# Fitting a minibinder to a DUF6416 domain

The starting design is a 92-residue minibinder that lays its strands against a helical face of a DUF6416 domain-containing protein from Actinoallomurus. Every structure and outcome here comes from prediction, with no binding measured.

Target: MILTDDDPMWSRESGGHEGPDWGPDDRELAATQDQLPMGTYLIHKVLVDHPGQMLSVPELIELTGKRFKNAQAVAGTLQGYSAWCKQHDRILPFSWWAGRNGQPTQYAMKPRVAALFRDARNDG

Starting binder: GEKVEIDDEKPVIIKLRPNVFAAINGLVNKGIIYFSVMVFYLPDGKDPEETDKYSAEKKVELFGAVPEDITLEDFKKVAKEVTEKALEKFLQ

The binder's strands cover the target's Gln79, Gly80, Ala83 and Trp84. One binder loop brings Glu9 to the target's Arg67, while another, from Pro48 to Tyr54, runs past the target's Gln72 toward Trp96. Each round makes replacements in the parent, the best binder so far.

## Round 1

What does L27F do in the second strand? The design ranks far lower, and the parent stays. Leu27 rests against the target's Pro37, Gly80, Tyr81 and Trp84, whereas the variant cannot be placed reliably. A rigid ring may be hard to accommodate in this version of the binder.

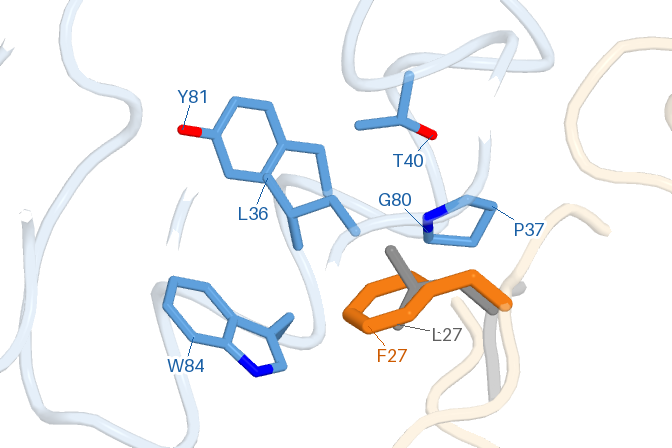
L27F laid onto the parent's pose near target Pro37, Tyr81 and Trp84, with the old side chain gray, the new one orange and target residues blue. Here and below, any dashes link polar atoms that lie close in one sampled model; only those that persist from model to model count as bonds in the text.

## Round 2

What if L27F comes with S36G in the third strand and Y54R in a loop? Predicted binding is improved, and this becomes the parent. Phe27 keeps leucine's contacts and adds the target's Thr40. Gly36 gives up a side-chain hydrogen bond to target Gln79 but retains the backbone one. Arg54 leaves target Leu78, stays against Ala75 and Trp96, and hydrogen bonds to Tyr107. Since L27F alone ranks far lower, its companions seem to make the difference, though their shares are unknown.

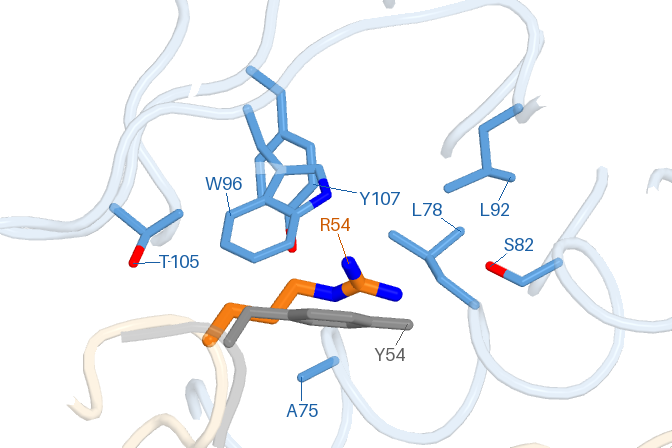
Y54R beside target Ala75, Trp96 and Tyr107.

## Round 3

How do N29F in the second strand and E57D in a loop fare? Predicted binding is essentially unchanged, so neither is kept. Phe29 exchanges hydrogen bonds to the target's Gln35 and Trp84 for packing against both, while Asp57 forms a salt bridge with target Arg100. Gains and losses may cancel.

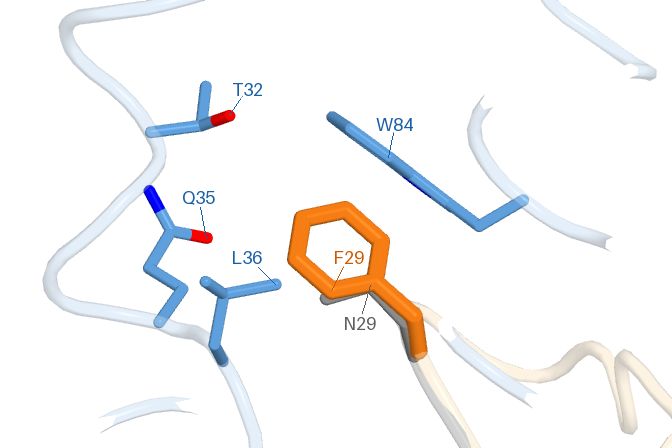
N29F near target Gln35 and Trp84.

## Round 4

What follows from A23K and V37N in the strands, with P48F in a loop? The variant scores far below the parent and has no dependable docked position. In the parent, the backbones of Ala23 and Pro48 hydrogen bond to the target's Gln79 and Gln72, and Val37 only grazes Gln79. Added bulk or a disturbed fold could be responsible, but no replacement is isolated.

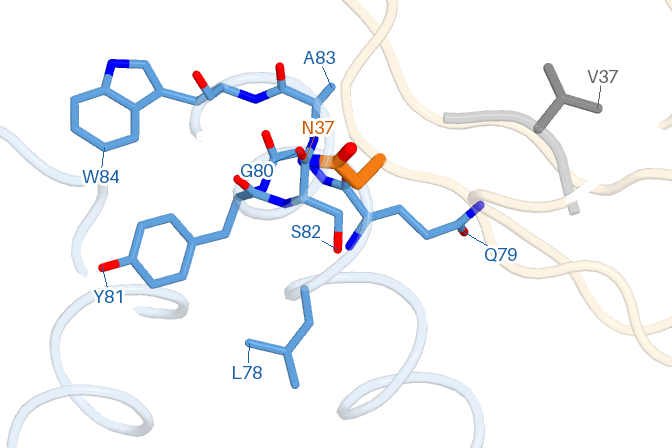
V37N laid onto the parent's pose, with target Leu78 through Trp84.

## Round 5

How does the binder respond to I13V, K30M and F40D? It ranks far lower, with its placement uncertain. The parent's strand residues Ile13 and Phe40 only brush the target's Gln72, while Lys30, in a loop, hydrogen bonds to target Gln35. Methionine cannot make that side-chain bond, and a charge in place of Phe40 might unsettle the binder's fold.

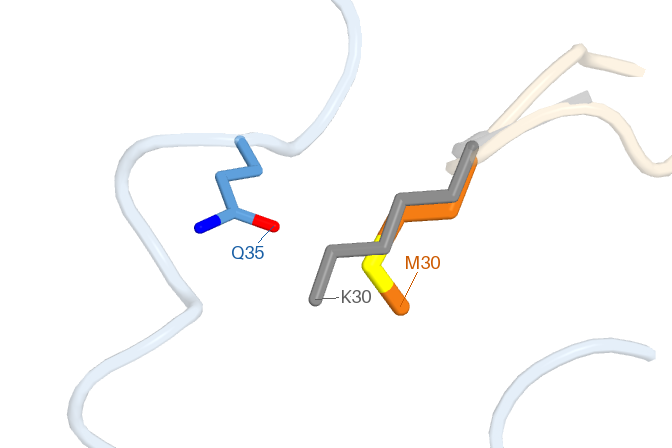
K30M laid onto the parent's pose beside target Gln35.

## Round 6

What does A23S do on its own? Predicted affinity is higher, and Ser23 is carried forward. This second-strand position already hydrogen bonds to the target's Gln79 through its backbone, and the new hydroxyl bonds to it too. Contacts shift elsewhere, but a small polar group within reach of the glutamine's amide is the likeliest explanation.

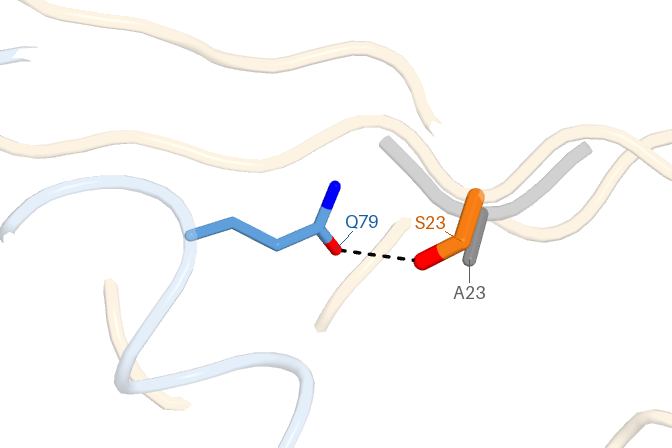
A23S beside target Gln79.

## Round 7

What is the effect of Y34E in the third strand? Predicted binding is reduced, so Tyr34 stays. Glutamate touches the same target residues, Ala83, Trp84 and Gln87, but binder Asn29 loses its hydrogen bond to Trp84. A broad ring probably covers this partly nonpolar patch better than a carboxylate, which prefers water.

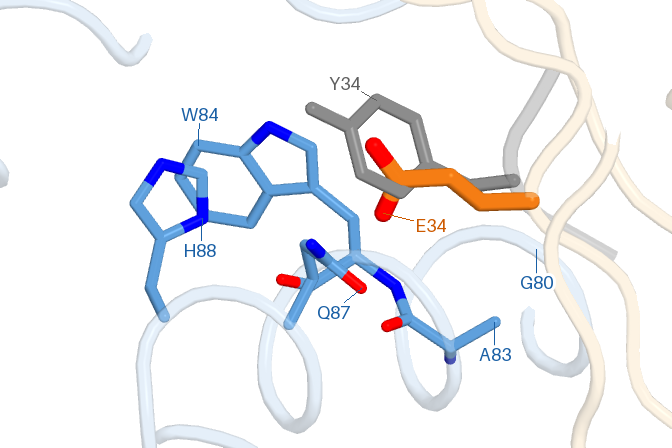
Y34E near target Ala83, Trp84 and Gln87.

## Round 8

Where do S23I and the loop replacements E49G and R54I leave the design? It scores far below the parent. Ile23 lacks serine's side-chain bond to the target's Gln79. Ile54 lies against target Gln72 and Ala75, losing arginine's reach to Trp96 and Tyr107. Position 49 makes little contact either way, although glycine may loosen the loop. Any of these could contribute.

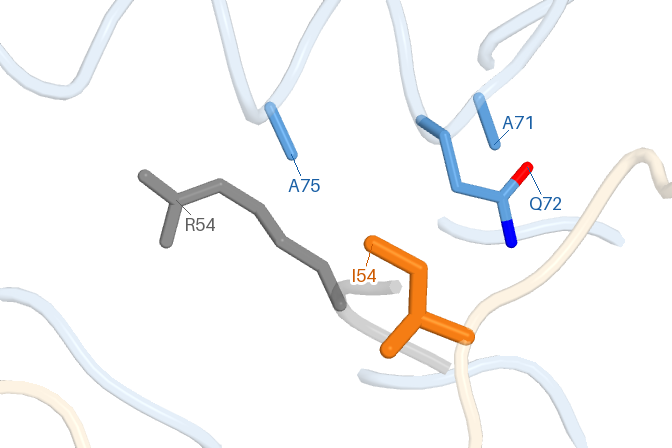
R54I near target Ala71, Gln72 and Ala75, with the old binder laid onto the new pose.

## Round 9

What happens with E9K in a loop and E61D in the fourth strand? The design ranks far lower, and the prediction settles on no trustworthy complex. The parent's Glu9 forms a salt bridge with the target's Arg67, which would probably repel lysine. Aspartate may also be too short to preserve Glu61's hydrogen bond to target Gln79.

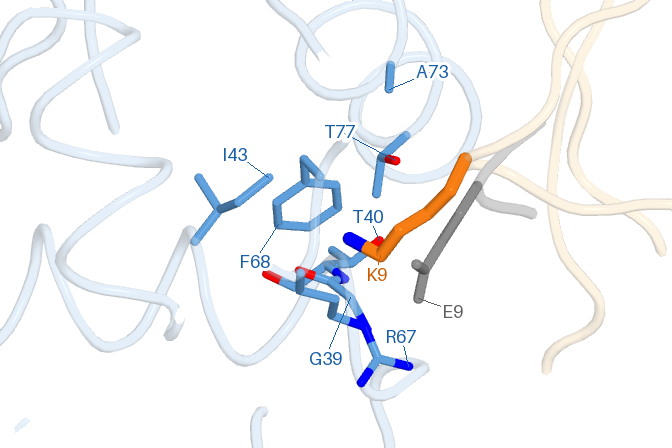
E9K laid onto the parent's pose near target Gly39, Arg67 and Phe68.

## Round 10

What comes of G26H in the second strand? Predicted affinity is much lower, and Gly26 remains. Either residue only skims the target's Gly80, so local contacts explain little. Elsewhere, binder Glu9 loses packing against target Gly39 and Arg67, and binder Glu61 loses its bond to Gln79. The ring may shift the strand or the way the binder sits.

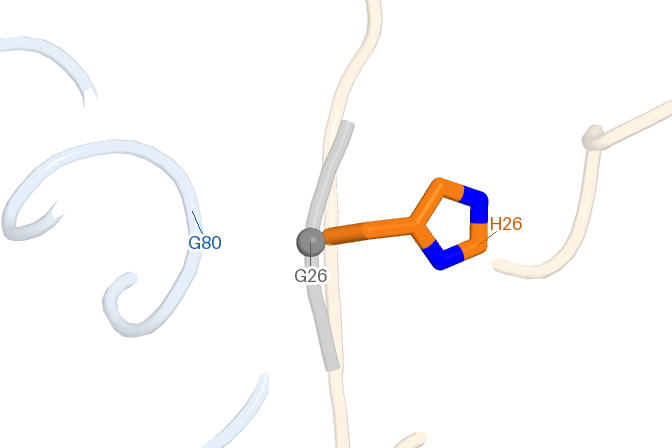
G26H beside target Gly80.

## Round 11

How do V28Q, K53P and G64S compare with the parent? They rank about level with it and are not kept. Strand positions 28 and 64 have little or no target contact. In the loop, Pro53 still lies against the target's Gln72 and Ala75 but loses lysine's bond to Gln72 and its contact with Gln79, suggesting that neither is essential.

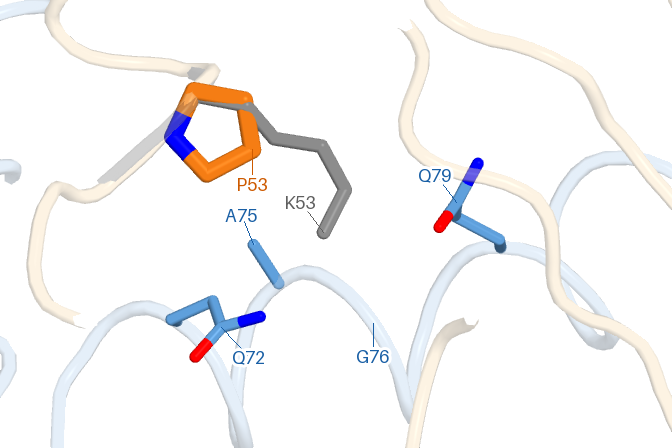
K53P near target Gln72, Ala75 and Gln79.

## Round 12

What do the loop replacements E9Q and S55V bring? Predicted binding is reduced, and the parent stands. Gln9 still touches the target's Phe68 but loses the Arg67 salt bridge and the hydrogen bond to Gly39's backbone. Val55 swaps a hydrogen bond to target Thr105 for packing against it and Ala98. Either loss of polar pairing could matter.

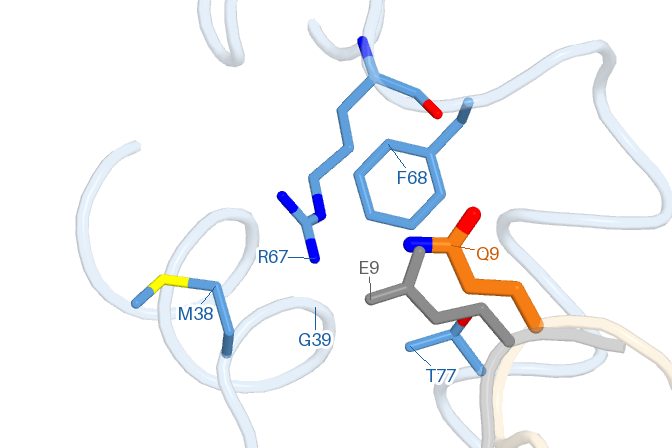
E9Q near target Gly39, Arg67 and Phe68.

## Round 13

What about K53M and S55K, close together in one loop? The pair scores above the parent, and both are carried forward. Met53 keeps lysine's packing against the target's Gln72, Ala75 and Gln79, and bonds to Gln72 through its backbone. Lys55 trades the bond to target Thr105 for hydrogen bonds to the backbone of Ala98, Gly99 and Gln103. Its amino group suits a loop of exposed carbonyls, though neither replacement is tested alone.

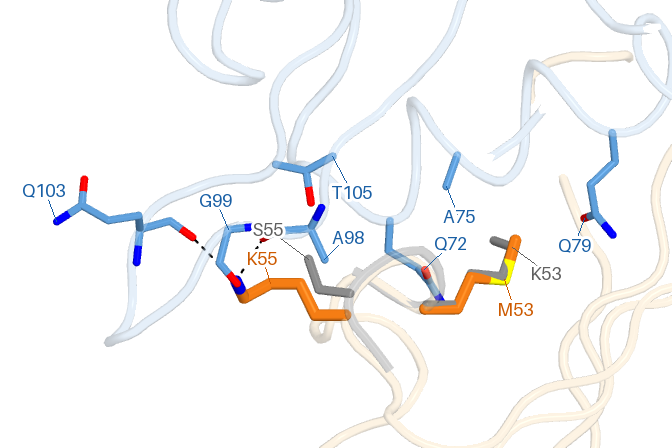
K53M and S55K with target Gln72, Ala75, Gln79, Ala98, Gly99 and Gln103.

## Round 14

What do the strand replacements F40L and A65I do? Predicted affinity stays about the same, so the parent is retained. Leu40 loses a marginal contact with the target's Gln72, and Ile65 settles against target Gln87. Backbone bonds from the binder's loop to Gln72 also disappear, perhaps offsetting the added packing.

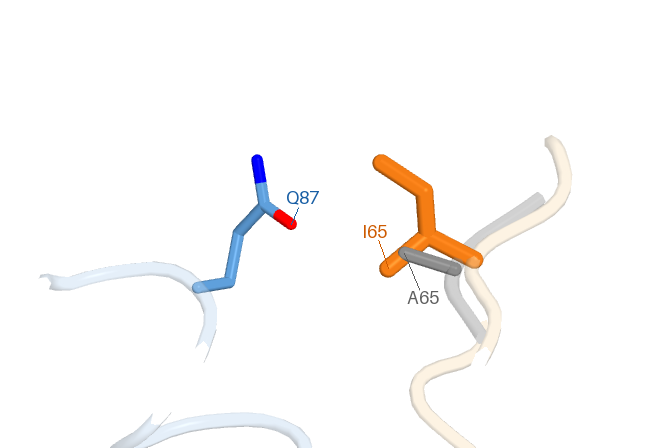
A65I beside target Gln87.

## Round 15

How does the combination of N29L, P48K and F63L fare? It ranks far lower. Leu29 touches the target's Trp84 without a hydrogen bond, Lys48 loses the backbone bond to target Gln72, and Leu63, in the fourth strand, still meets target Ser82, Ala83 and Lys86. Rounds 3 and 14 tolerate losing those bonds, so the smaller side chain at 63 or a loop loosened without proline may matter more.

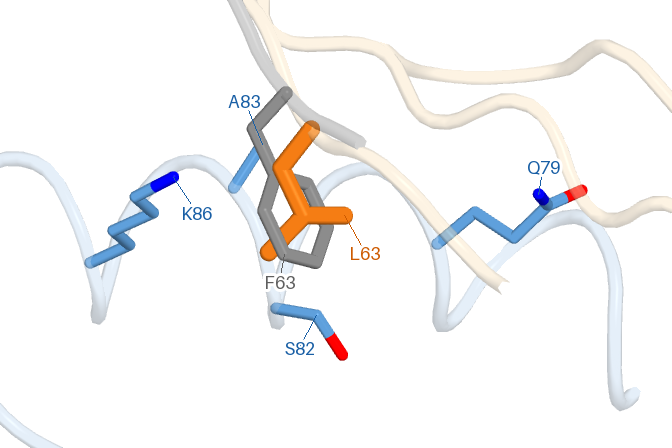
F63L near target Ser82, Ala83 and Lys86.

## Round 16

What results from E9L with K55R? Predicted affinity is lower, and neither is kept. Leu9 lies against the target's Gly39 and Phe68 but cannot pair with Arg67. Arg55 keeps bonds to the backbone of target Gly99 and Gln103 while losing Ala98. As in rounds 9 and 12, removing Glu9 accompanies a drop, though always alongside another replacement.

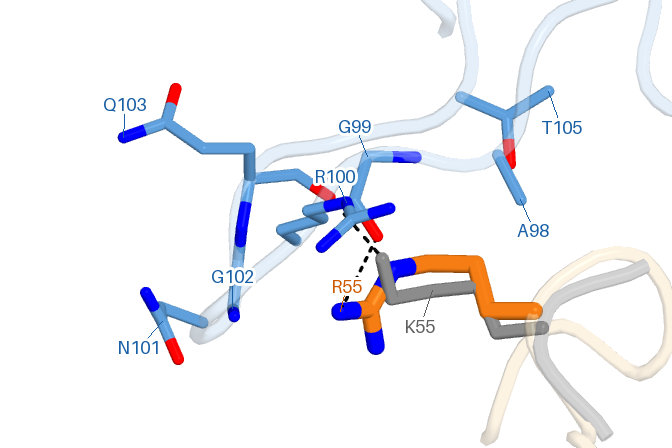
K55R near target Ala98, Gly99, Gly102 and Gln103.

## Round 17

What does I13V do alone in the first strand? Predicted binding is unchanged, and Ile13 stays. The shorter valine gives up only a faint contact with the target's Gln72. This suggests that K30M or F40D lies behind the drop in round 5, although the parent there differs.

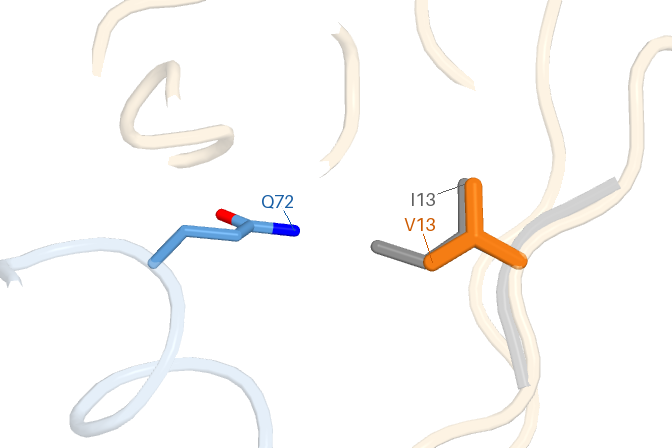
I13V beside target Gln72.

## Round 18

What happens with F27L, K30N and M53F? The variant ranks alongside the parent and is not adopted. Leu27 loses the target's Leu36 but keeps Pro37, Gly80, Tyr81 and Trp84. Position 30 stays marginal, and Phe53 leaves target Gln72 to lie against Ala75, Gly76 and Gln79. Positions 27 and 53 seem to accept more than one nonpolar shape in this setting.

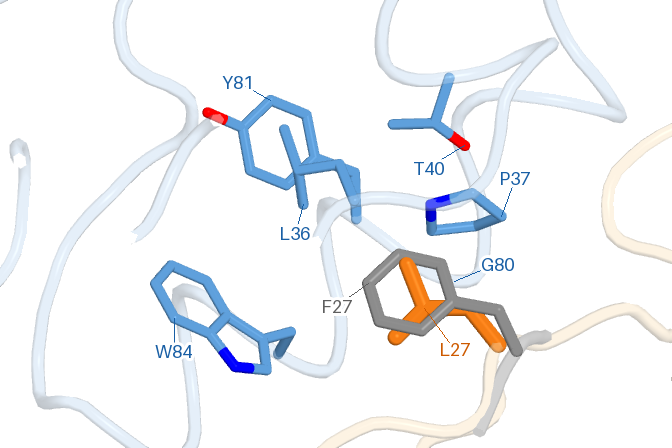
F27L near target Leu36, Pro37, Tyr81 and Trp84.

## What this target wants

The best design comes from round 13 and carries A23S, L27F, S36G, K53M, Y54R and S55K. It ranks far higher than the start, with a confidently predicted interface.

Final binder: GEKVEIDDEKPVIIKLRPNVFASINGFVNKGIIYFGVMVFYLPDGKDPEETDMRKAEKKVELFGAVPEDITLEDFKKVAKEVTEKALEKFLQ

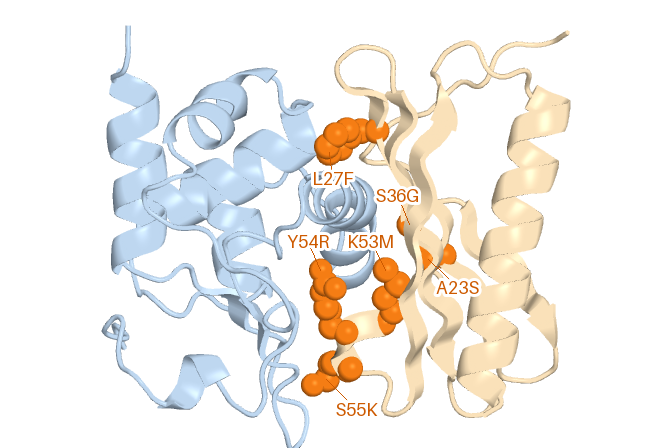
The final complex, with the target pale blue, the binder pale orange and side chains that differ from the start as orange spheres.

The predictions favor nonpolar cover around the target's Trp84 and Ala83: leucine or, in a suitable context, phenylalanine at binder position 27, tyrosine at 34 and, less certainly, phenylalanine at 63. They also favor polar partners of the right reach: Glu9 for target Arg67, Ser23 for target Gln79, Arg54 for target Tyr107, and Lys55 for the target backbone around Gly99. Position 53 accepts varied side chains that lie against target Ala75.

The clearest things to avoid, by these predictions, are histidine in place of the binder's Gly26 and glutamate in place of Tyr34. Removing the charge at 9, adding bulk at 23, replacing Pro48 and putting aspartate at 40 also look unfavorable, though each appears only in combination with other replacements.